A methionine on a strand of the target sits among side chains from two helices of a 91-residue minibinder. That target is the microcin J25-processing protein McjB C-terminal domain-containing protein from Campylobacterota.

Target sequence: MIQKFKKFTKLSSEEKKLFMEAYYTLGKMRAAILTVSFKRLTRSLEHVAKKKELVKLGEEEMKTAKMVGQAILRASAYTPWESACLAQSLTAQKMLQKRGIPGVFYLGAAKDEESKEKMKAHAWSQCGDAIITGAGGHEEFTVLSVFGWK

Starting binder: SEEDADELVSLFVNVLDLRERLRRSKGGKMRARVREMIDDAFGEVLAHLKAKEGKGKDVLNELPPDTKRIIKQQLDLWIARMQAKPKLPNN

Structure prediction before any mutation:
Amino acid sequence: MIQKFKKFTKLSSEEKKLFMEAYYTLGKMRAAILTVSFKRLTRSLEHVAKKKELVKLGEEEMKTAKMVGQAILRASAYTPWESACLAQSLTAQKMLQKRGIPGVFYLGAAKDEESKEKMKAHAWSQCGDAIITGAGGHEEFTVLSVFGWK
Amino acid sequence: SEEDADELVSLFVNVLDLRERLRRSKGGKMRARVREMIDDAFGEVLAHLKAKEGKGKDVLNELPPDTKRIIKQQLDLWIARMQAKPKLPNN
């Protein structure tokens, strides 16, 4: 707590608020993933066609979306539980939808000859032309589903 | 139809969700229960395909090619595991 508190005090007031919100939301999403089916978690979301036409965001919306993404990444580093890429994507969806910023998150799969399932999965989120969460290595995954919010 | 394809992918994503739950599960009893849920989820994928096939629909072919390959591969692997019996030349 004290080491995390010292790092926390370096953040601006706005960054601190976003970090705290991301922390609580990430915890709620992880709990939901463990107790509620994926179908129920995404029932309120719109299934988006694989069409890649991005909704253009204004400068302020894009700035806010990127700040939300950073807050989620920071919160993921400090949570006592493992933060899966799906939890991060759902957290981004909740925080950005609350702010009226539209976006999508993706579920993808790739072949993985080394795993028992011969497959691996990943989730990442996008607003406008920016990947908000799950950026690392997302390009290698085949998109299975796209879920959108307004 | 697009609705049928979306439902198929949704059922398959449920398989992926349960696999992640298995990866994080402790205890042999909990893990055994989650494995059973995975088999049930695969069964739902297969049932969806068979129900639509009975109405003359090929839902797998309505998917993008890469998505079809992944789901078909995974379903074929699961079917093979559930059918671990040798094929007999005569009955």

Every structure and effect described here comes from computer prediction, not measurement. Each round alters the current lead, which at first is the starting binder.

## Round 1: position 64

Problem: The binder's Pro64, in a loop, rests against target Lys50. What does serine in place of Pro64 do?

Solution: Predicted binding is reduced, and the binder cannot be placed reliably. Proline's rigidity may help shape this loop.

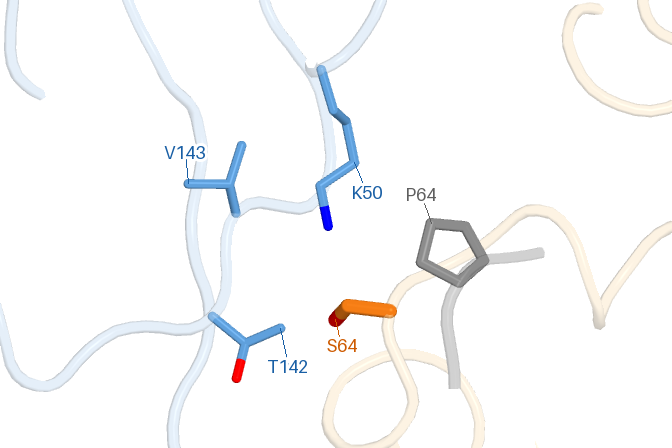
Serine (orange) in place of Pro64 (gray), overlaid on the earlier pose, with target Lys50, Thr142 and Val143 (blue). Dashes in these pictures mark polar contacts in a single prediction; the discussion ignores those that don't recur across predictions.

## Round 2: position 74

Problem: Gln74, on binder helix 3, hydrogen-bonds to the target's Glu117 backbone and touches Met119. How does phenylalanine in its place fare?

Solution: The modelled interface deteriorates, leaving the pose uncertain. One likely cause is that phenylalanine's side chain cannot make that hydrogen bond.

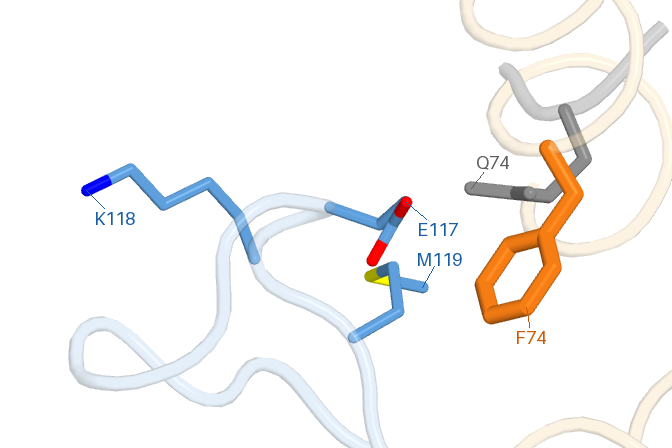
Phenylalanine in place of Gln74, with target Glu117, Lys118 and Met119.

## Round 3: positions 12 and 66

Problem: Binder Phe12, on helix 1, contacts target Met119 and Leu144, while Asp66, on helix 3, meets target Thr142. What follows from lysine in place of Phe12 and asparagine in place of Asp66?

Solution: Together they reduce predicted binding, and no dependable pose emerges. A charge on a hydrophobic patch is plausibly costly, but neither replacement is tested alone.

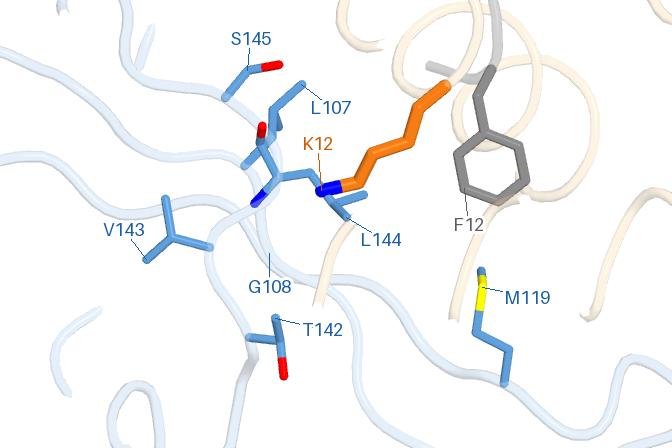
Lysine in place of Phe12, overlaid on the earlier pose, with target Met119 and Leu144.

## Round 4: position 9

Problem: Val9, on binder helix 1, leans on target Leu144. What about glycine in its place?

Solution: Predicted binding is reduced, with the binder's placement unclear. Glycine removes the hydrophobic side chain and may loosen the helix.

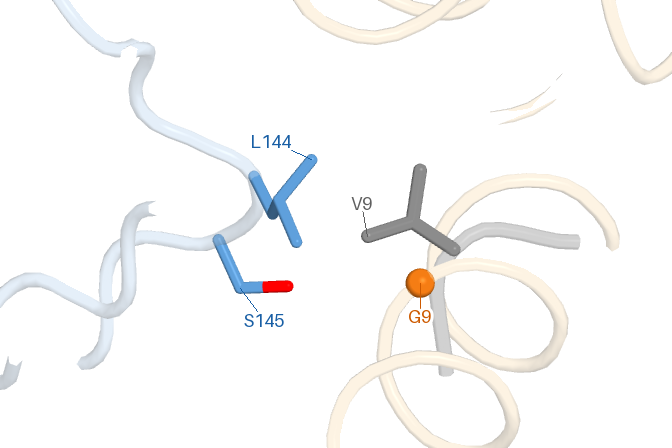
Glycine in place of Val9, with target Leu144 and Ser145.

## Round 5: position 19

Problem: Arg19, on binder helix 1, lies against target Glu117. What does lysine in its place do?

Solution: The modelled interface deteriorates and has no trustworthy pose. Lysine keeps the charge, so arginine's reach or broad tip may matter.

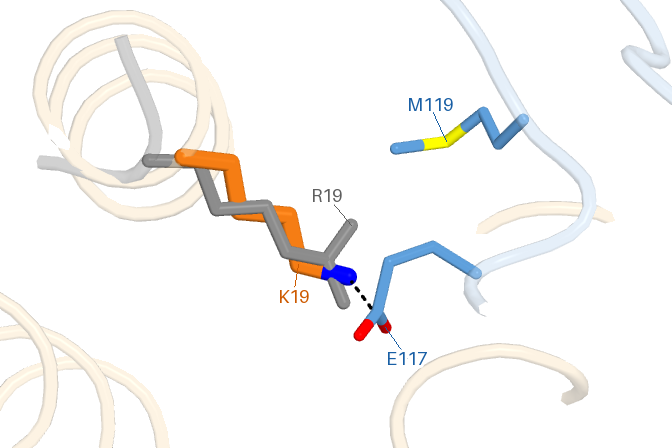
Lysine in place of Arg19, with target Glu117 and Met119.

## Round 6: position 19

Problem: At the same contact with target Glu117, how does proline in place of Arg19 fare?

Solution: It too reduces predicted binding and leaves the pose in doubt. Proline lacks arginine's reach and probably disturbs the helix as well.

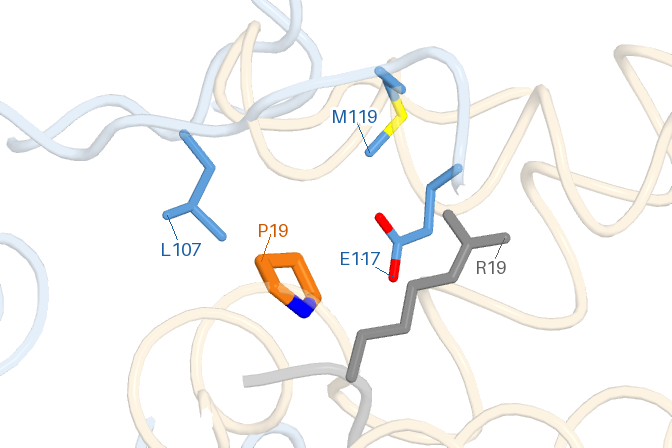
Proline in place of Arg19, overlaid on the earlier pose, with target Glu117 and Met119.

## Round 7: position 16

Problem: Leu16, on binder helix 1, touches target Met119. What happens with isoleucine in its place?

Solution: Predicted binding is greatly improved, and this becomes the current lead. Ile16 still touches Met119, while binder Thr67 eases away from target Leu144. The contacts do not explain so large a gain.

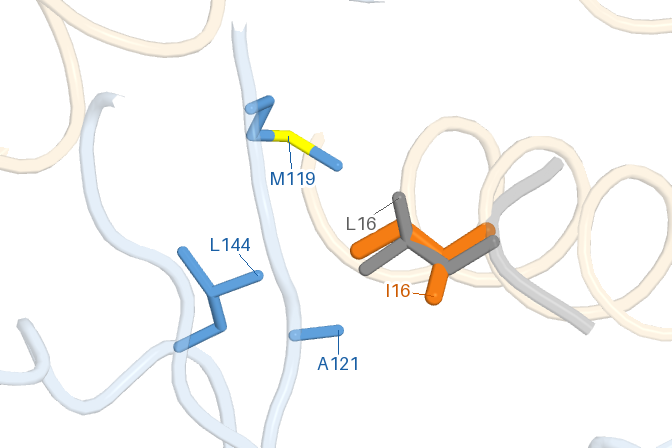
Isoleucine in place of Leu16, with target Met119, Ala121 and Leu144.

## Round 8: position 74

Problem: Binder Gln74 still bonds to the target's Glu117 backbone and contacts Met119. What about tyrosine in its place?

Solution: The modelled interface deteriorates sharply, with no reliable placement. Tyrosine can donate a hydrogen bond, but its rigid ring probably cannot reproduce glutamine's geometry.

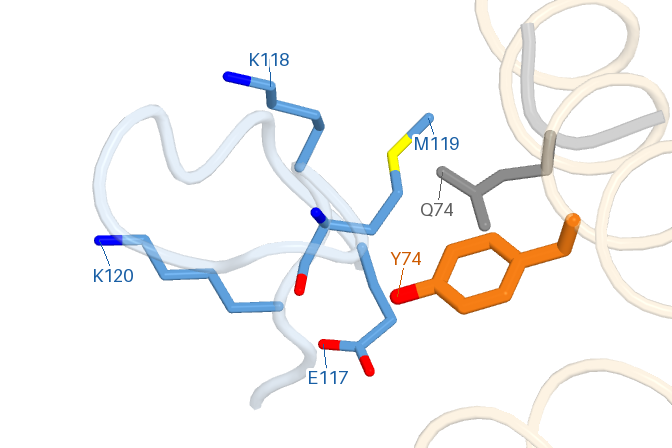
Tyrosine in place of Gln74, with target Glu117, Lys118 and Met119.

## Round 9: position 66

Problem: Binder Asp66 sits against target Thr142. What does glutamate in its place do?

Solution: Predicted binding is reduced. The longer Glu66 keeps both the charge and the Thr142 contact, so the cause is unclear.

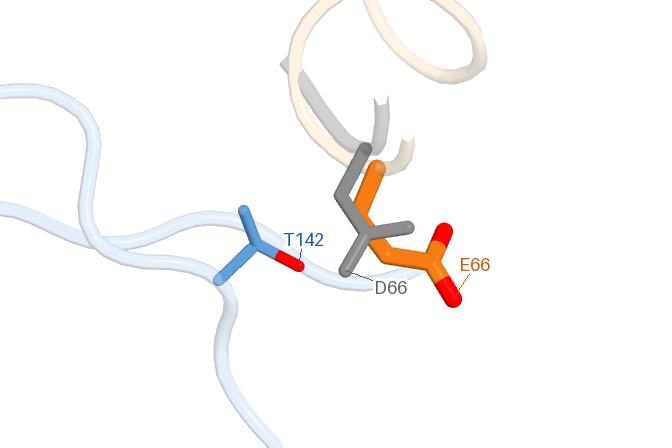
Glutamate in place of Asp66, with target Thr142.

## Round 10: position 67

Problem: Thr67, on binder helix 3, only grazes target Thr142, Val143 and Leu144. How does isoleucine in its place fare?

Solution: There is a large reduction in predicted binding. Ile67 presses on Leu144, but the binder shifts and its Ile70 loses target Met119. The added bulk may displace the helix.

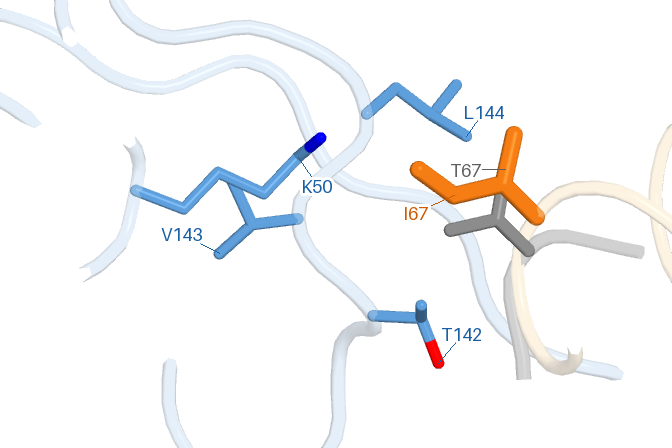
Isoleucine in place of Thr67, with target Thr142, Val143 and Leu144.

## Round 11: position 74

Problem: Given binder Gln74's contacts with target Glu117 and Met119, what does threonine in its place do?

Solution: Predicted binding is greatly reduced, and the pose is unresolved. Threonine is polar but probably too short to reach the Glu117 backbone.

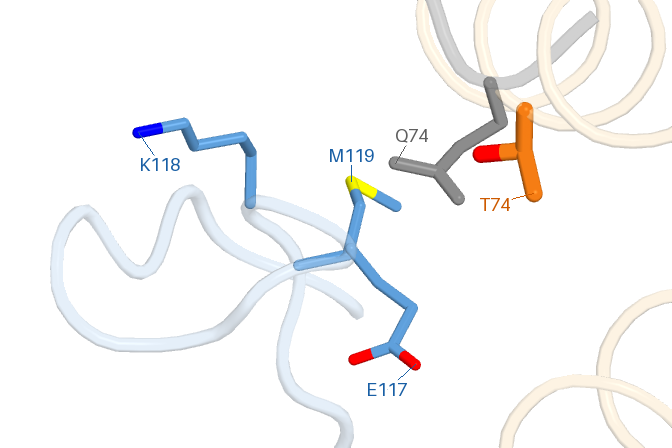
Threonine in place of Gln74, with target Glu117, Lys118 and Met119.

## Round 12: positions 24 and 86

Problem: Arg24, on binder helix 1, now contacts target Leu34 and Ser83; Pro86, in a binder loop, has no lasting target contact. What follows from leucine in place of Arg24 and glycine in place of Pro86?

Solution: The modelled interface improves, and both replacements carry forward. Leu24 nestles against target Ile33 and Leu34. Binder Arg21 gains a hydrogen bond to the Ile33 backbone and contact with Leu34, and binder Ile16 reaches target Leu107. Leucine plausibly suits this hydrophobic patch, though its effect cannot be separated from glycine's.

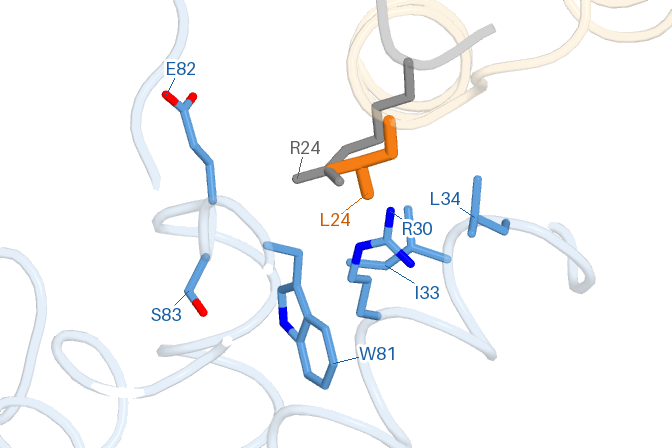
Leucine in place of Arg24, with target Ile33, Leu34 and Ser83.

## Round 13: position 20

Problem: Glu20, on binder helix 1, lightly brushes target Ile33, Ala84 and Leu86. What about leucine in its place?

Solution: Predicted binding is reduced, although Leu20 packs against target Leu86. The contacts offer no clear reason.

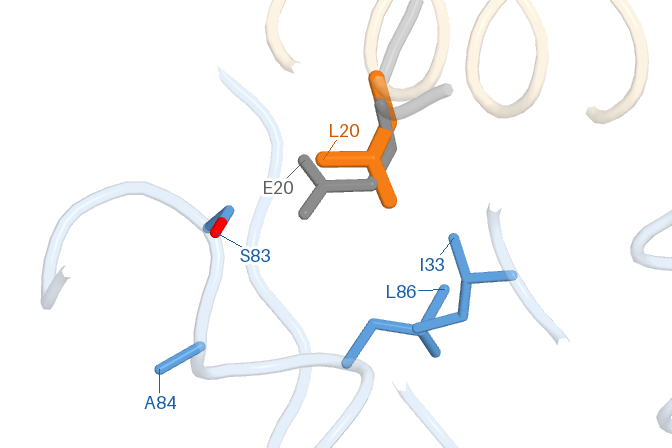
Leucine in place of Glu20, with target Ile33, Ala84 and Leu86.

## Round 14: position 21

Problem: Arg21, on binder helix 1, hydrogen-bonds to the target backbone at Ile33 and Val36 and touches Leu34. What does isoleucine in its place do?

Solution: The modelled interface deteriorates severely. Ile21 merely contacts Ile33, which apparently cannot make up for the lost hydrogen bonds.

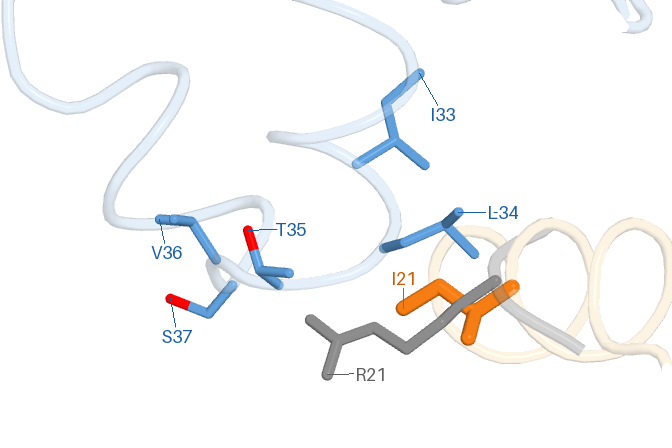
Isoleucine in place of Arg21, with target Ile33, Leu34 and Val36.

## Round 15: position 70

Problem: Ile70, on binder helix 3, fits against target Ala109, Met119 and Thr142. How does tryptophan in its place fare?

Solution: It reduces predicted binding. Trp70 adds target Ala110 and Lys111 to those contacts, but binder Val9 loses target Leu144 and binder Phe12 loses Met119. The large ring may crowd out helix 1.

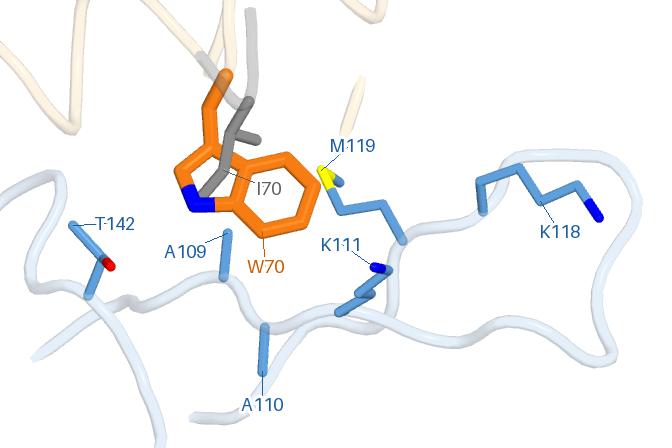
Tryptophan in place of Ile70, with target Ala109, Lys111, Met119 and Thr142.

## Round 16: position 17

Problem: Asp17, on binder helix 1, touches target Phe38 and hydrogen-bonds to its backbone. What happens with phenylalanine in place of Asp17?

Solution: Predicted binding is improved, making this the current lead. Phe17 lies among target Ile33, Ser37, Phe38, Leu41 and Leu86, and this mostly hydrophobic packing probably outweighs the lost bond. Binder Arg21 adds packing with target Ile33 and a bond to the Leu34 backbone. Binder Val13 gains target Leu144, though it and Ile16 lose target Leu107.

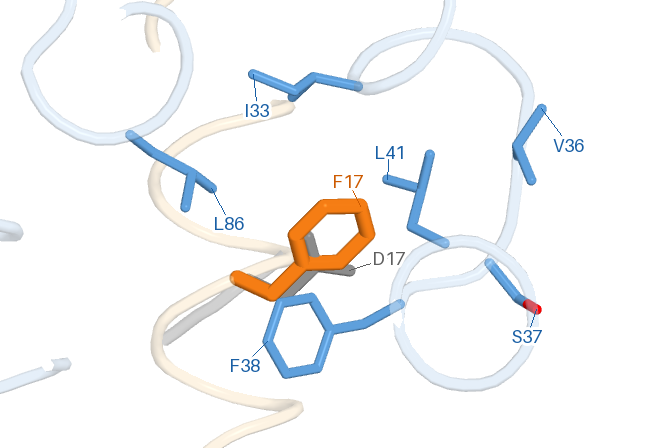
Phenylalanine in place of Asp17, with target Ile33, Phe38, Leu41 and Leu86.

## Round 17: positions 13 and 20

Problem: On binder helix 1, Val13 contacts target Phe38 and Leu144, while Glu20 skims target Ile33, Ala84 and Leu86. What follows from phenylalanine in place of Val13 and isoleucine in place of Glu20?

Solution: The modelled interface deteriorates. Phe13 meets target Leu107 and Phe147 instead, and Ile20 contacts Leu86. Either could be responsible, though round 13 also disfavors a hydrophobic residue at position 20.

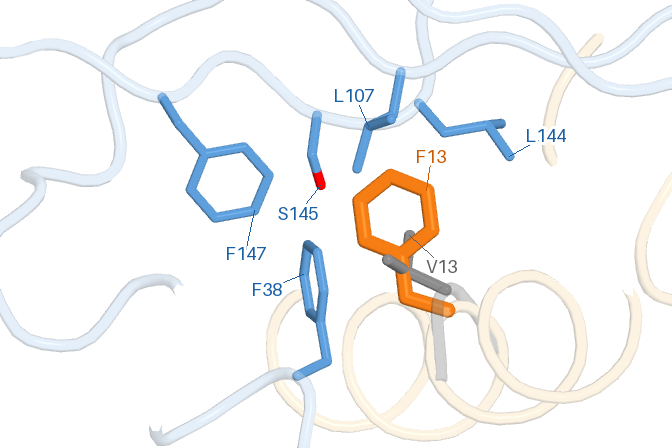
Phenylalanine in place of Val13, with target Phe38, Leu107, Leu144 and Phe147.

## Round 18: position 37

Problem: Met37, on binder helix 2, makes no consistent target contact. What does glutamine in its place do?

Solution: Predicted binding is essentially unchanged, and the current lead stays. Binder Arg21 loses its packing with target Ile33, and binder Arg23 its salt bridge to target Glu82, apparently at little cost.

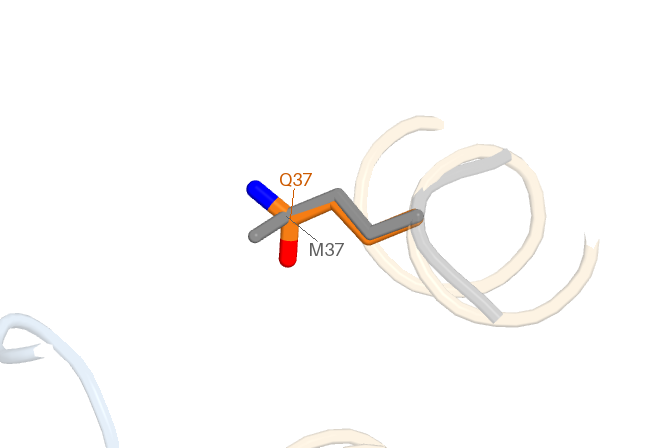
Glutamine in place of Met37, with no target residue near enough to draw.

## What the target wants

The best design is that of round 16, with Ile16, Phe17, Leu24 and Gly86. Its interface is confidently modelled, and its predicted binding is greatly improved over the start.

Final binder: SEEDADELVSLFVNVIFLRERLRLSKGGKMRARVREMIDDAFGEVLAHLKAKEGKGKDVLNELPPDTKRIIKQQLDLWIARMQAKGKLPNN

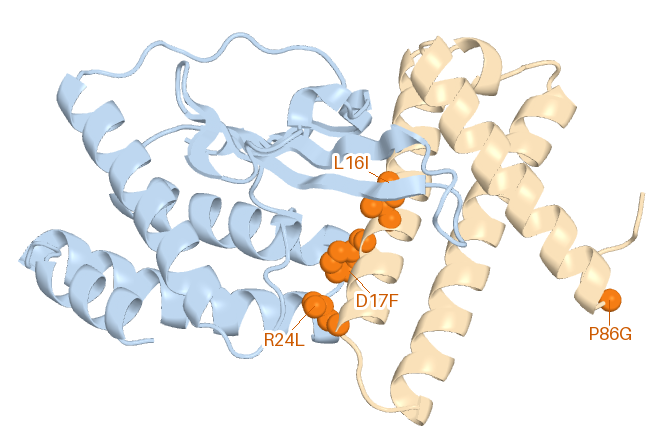
The final complex, with the target pale blue, the binder pale orange and side chains that differ from the start as orange spheres.

The predictions favor a hydrophobic face on binder helix 1: Val9, Phe12, Val13 and Ile16 across target Leu144, Met119 and Phe38, and an aromatic ring at position 17 among target Ile33, Phe38, Leu41 and Leu86. Binder Leu24, tested only alongside Gly86, extends that face to target Leu34. On helix 3, the moderately sized Ile70 is preferred against target Met119.

They also favor long polar side chains, with binder Arg21 and Gln74 bonding to the target backbone and Arg19 lying beside target Glu117. They argue against extra bulk at binder positions 66, 67 and 70, hydrophobic replacements at 20 and 21, rings or a short side chain at 74, and changes that may unsettle the backbone, such as glycine at 9, proline at 19 or serine at 64.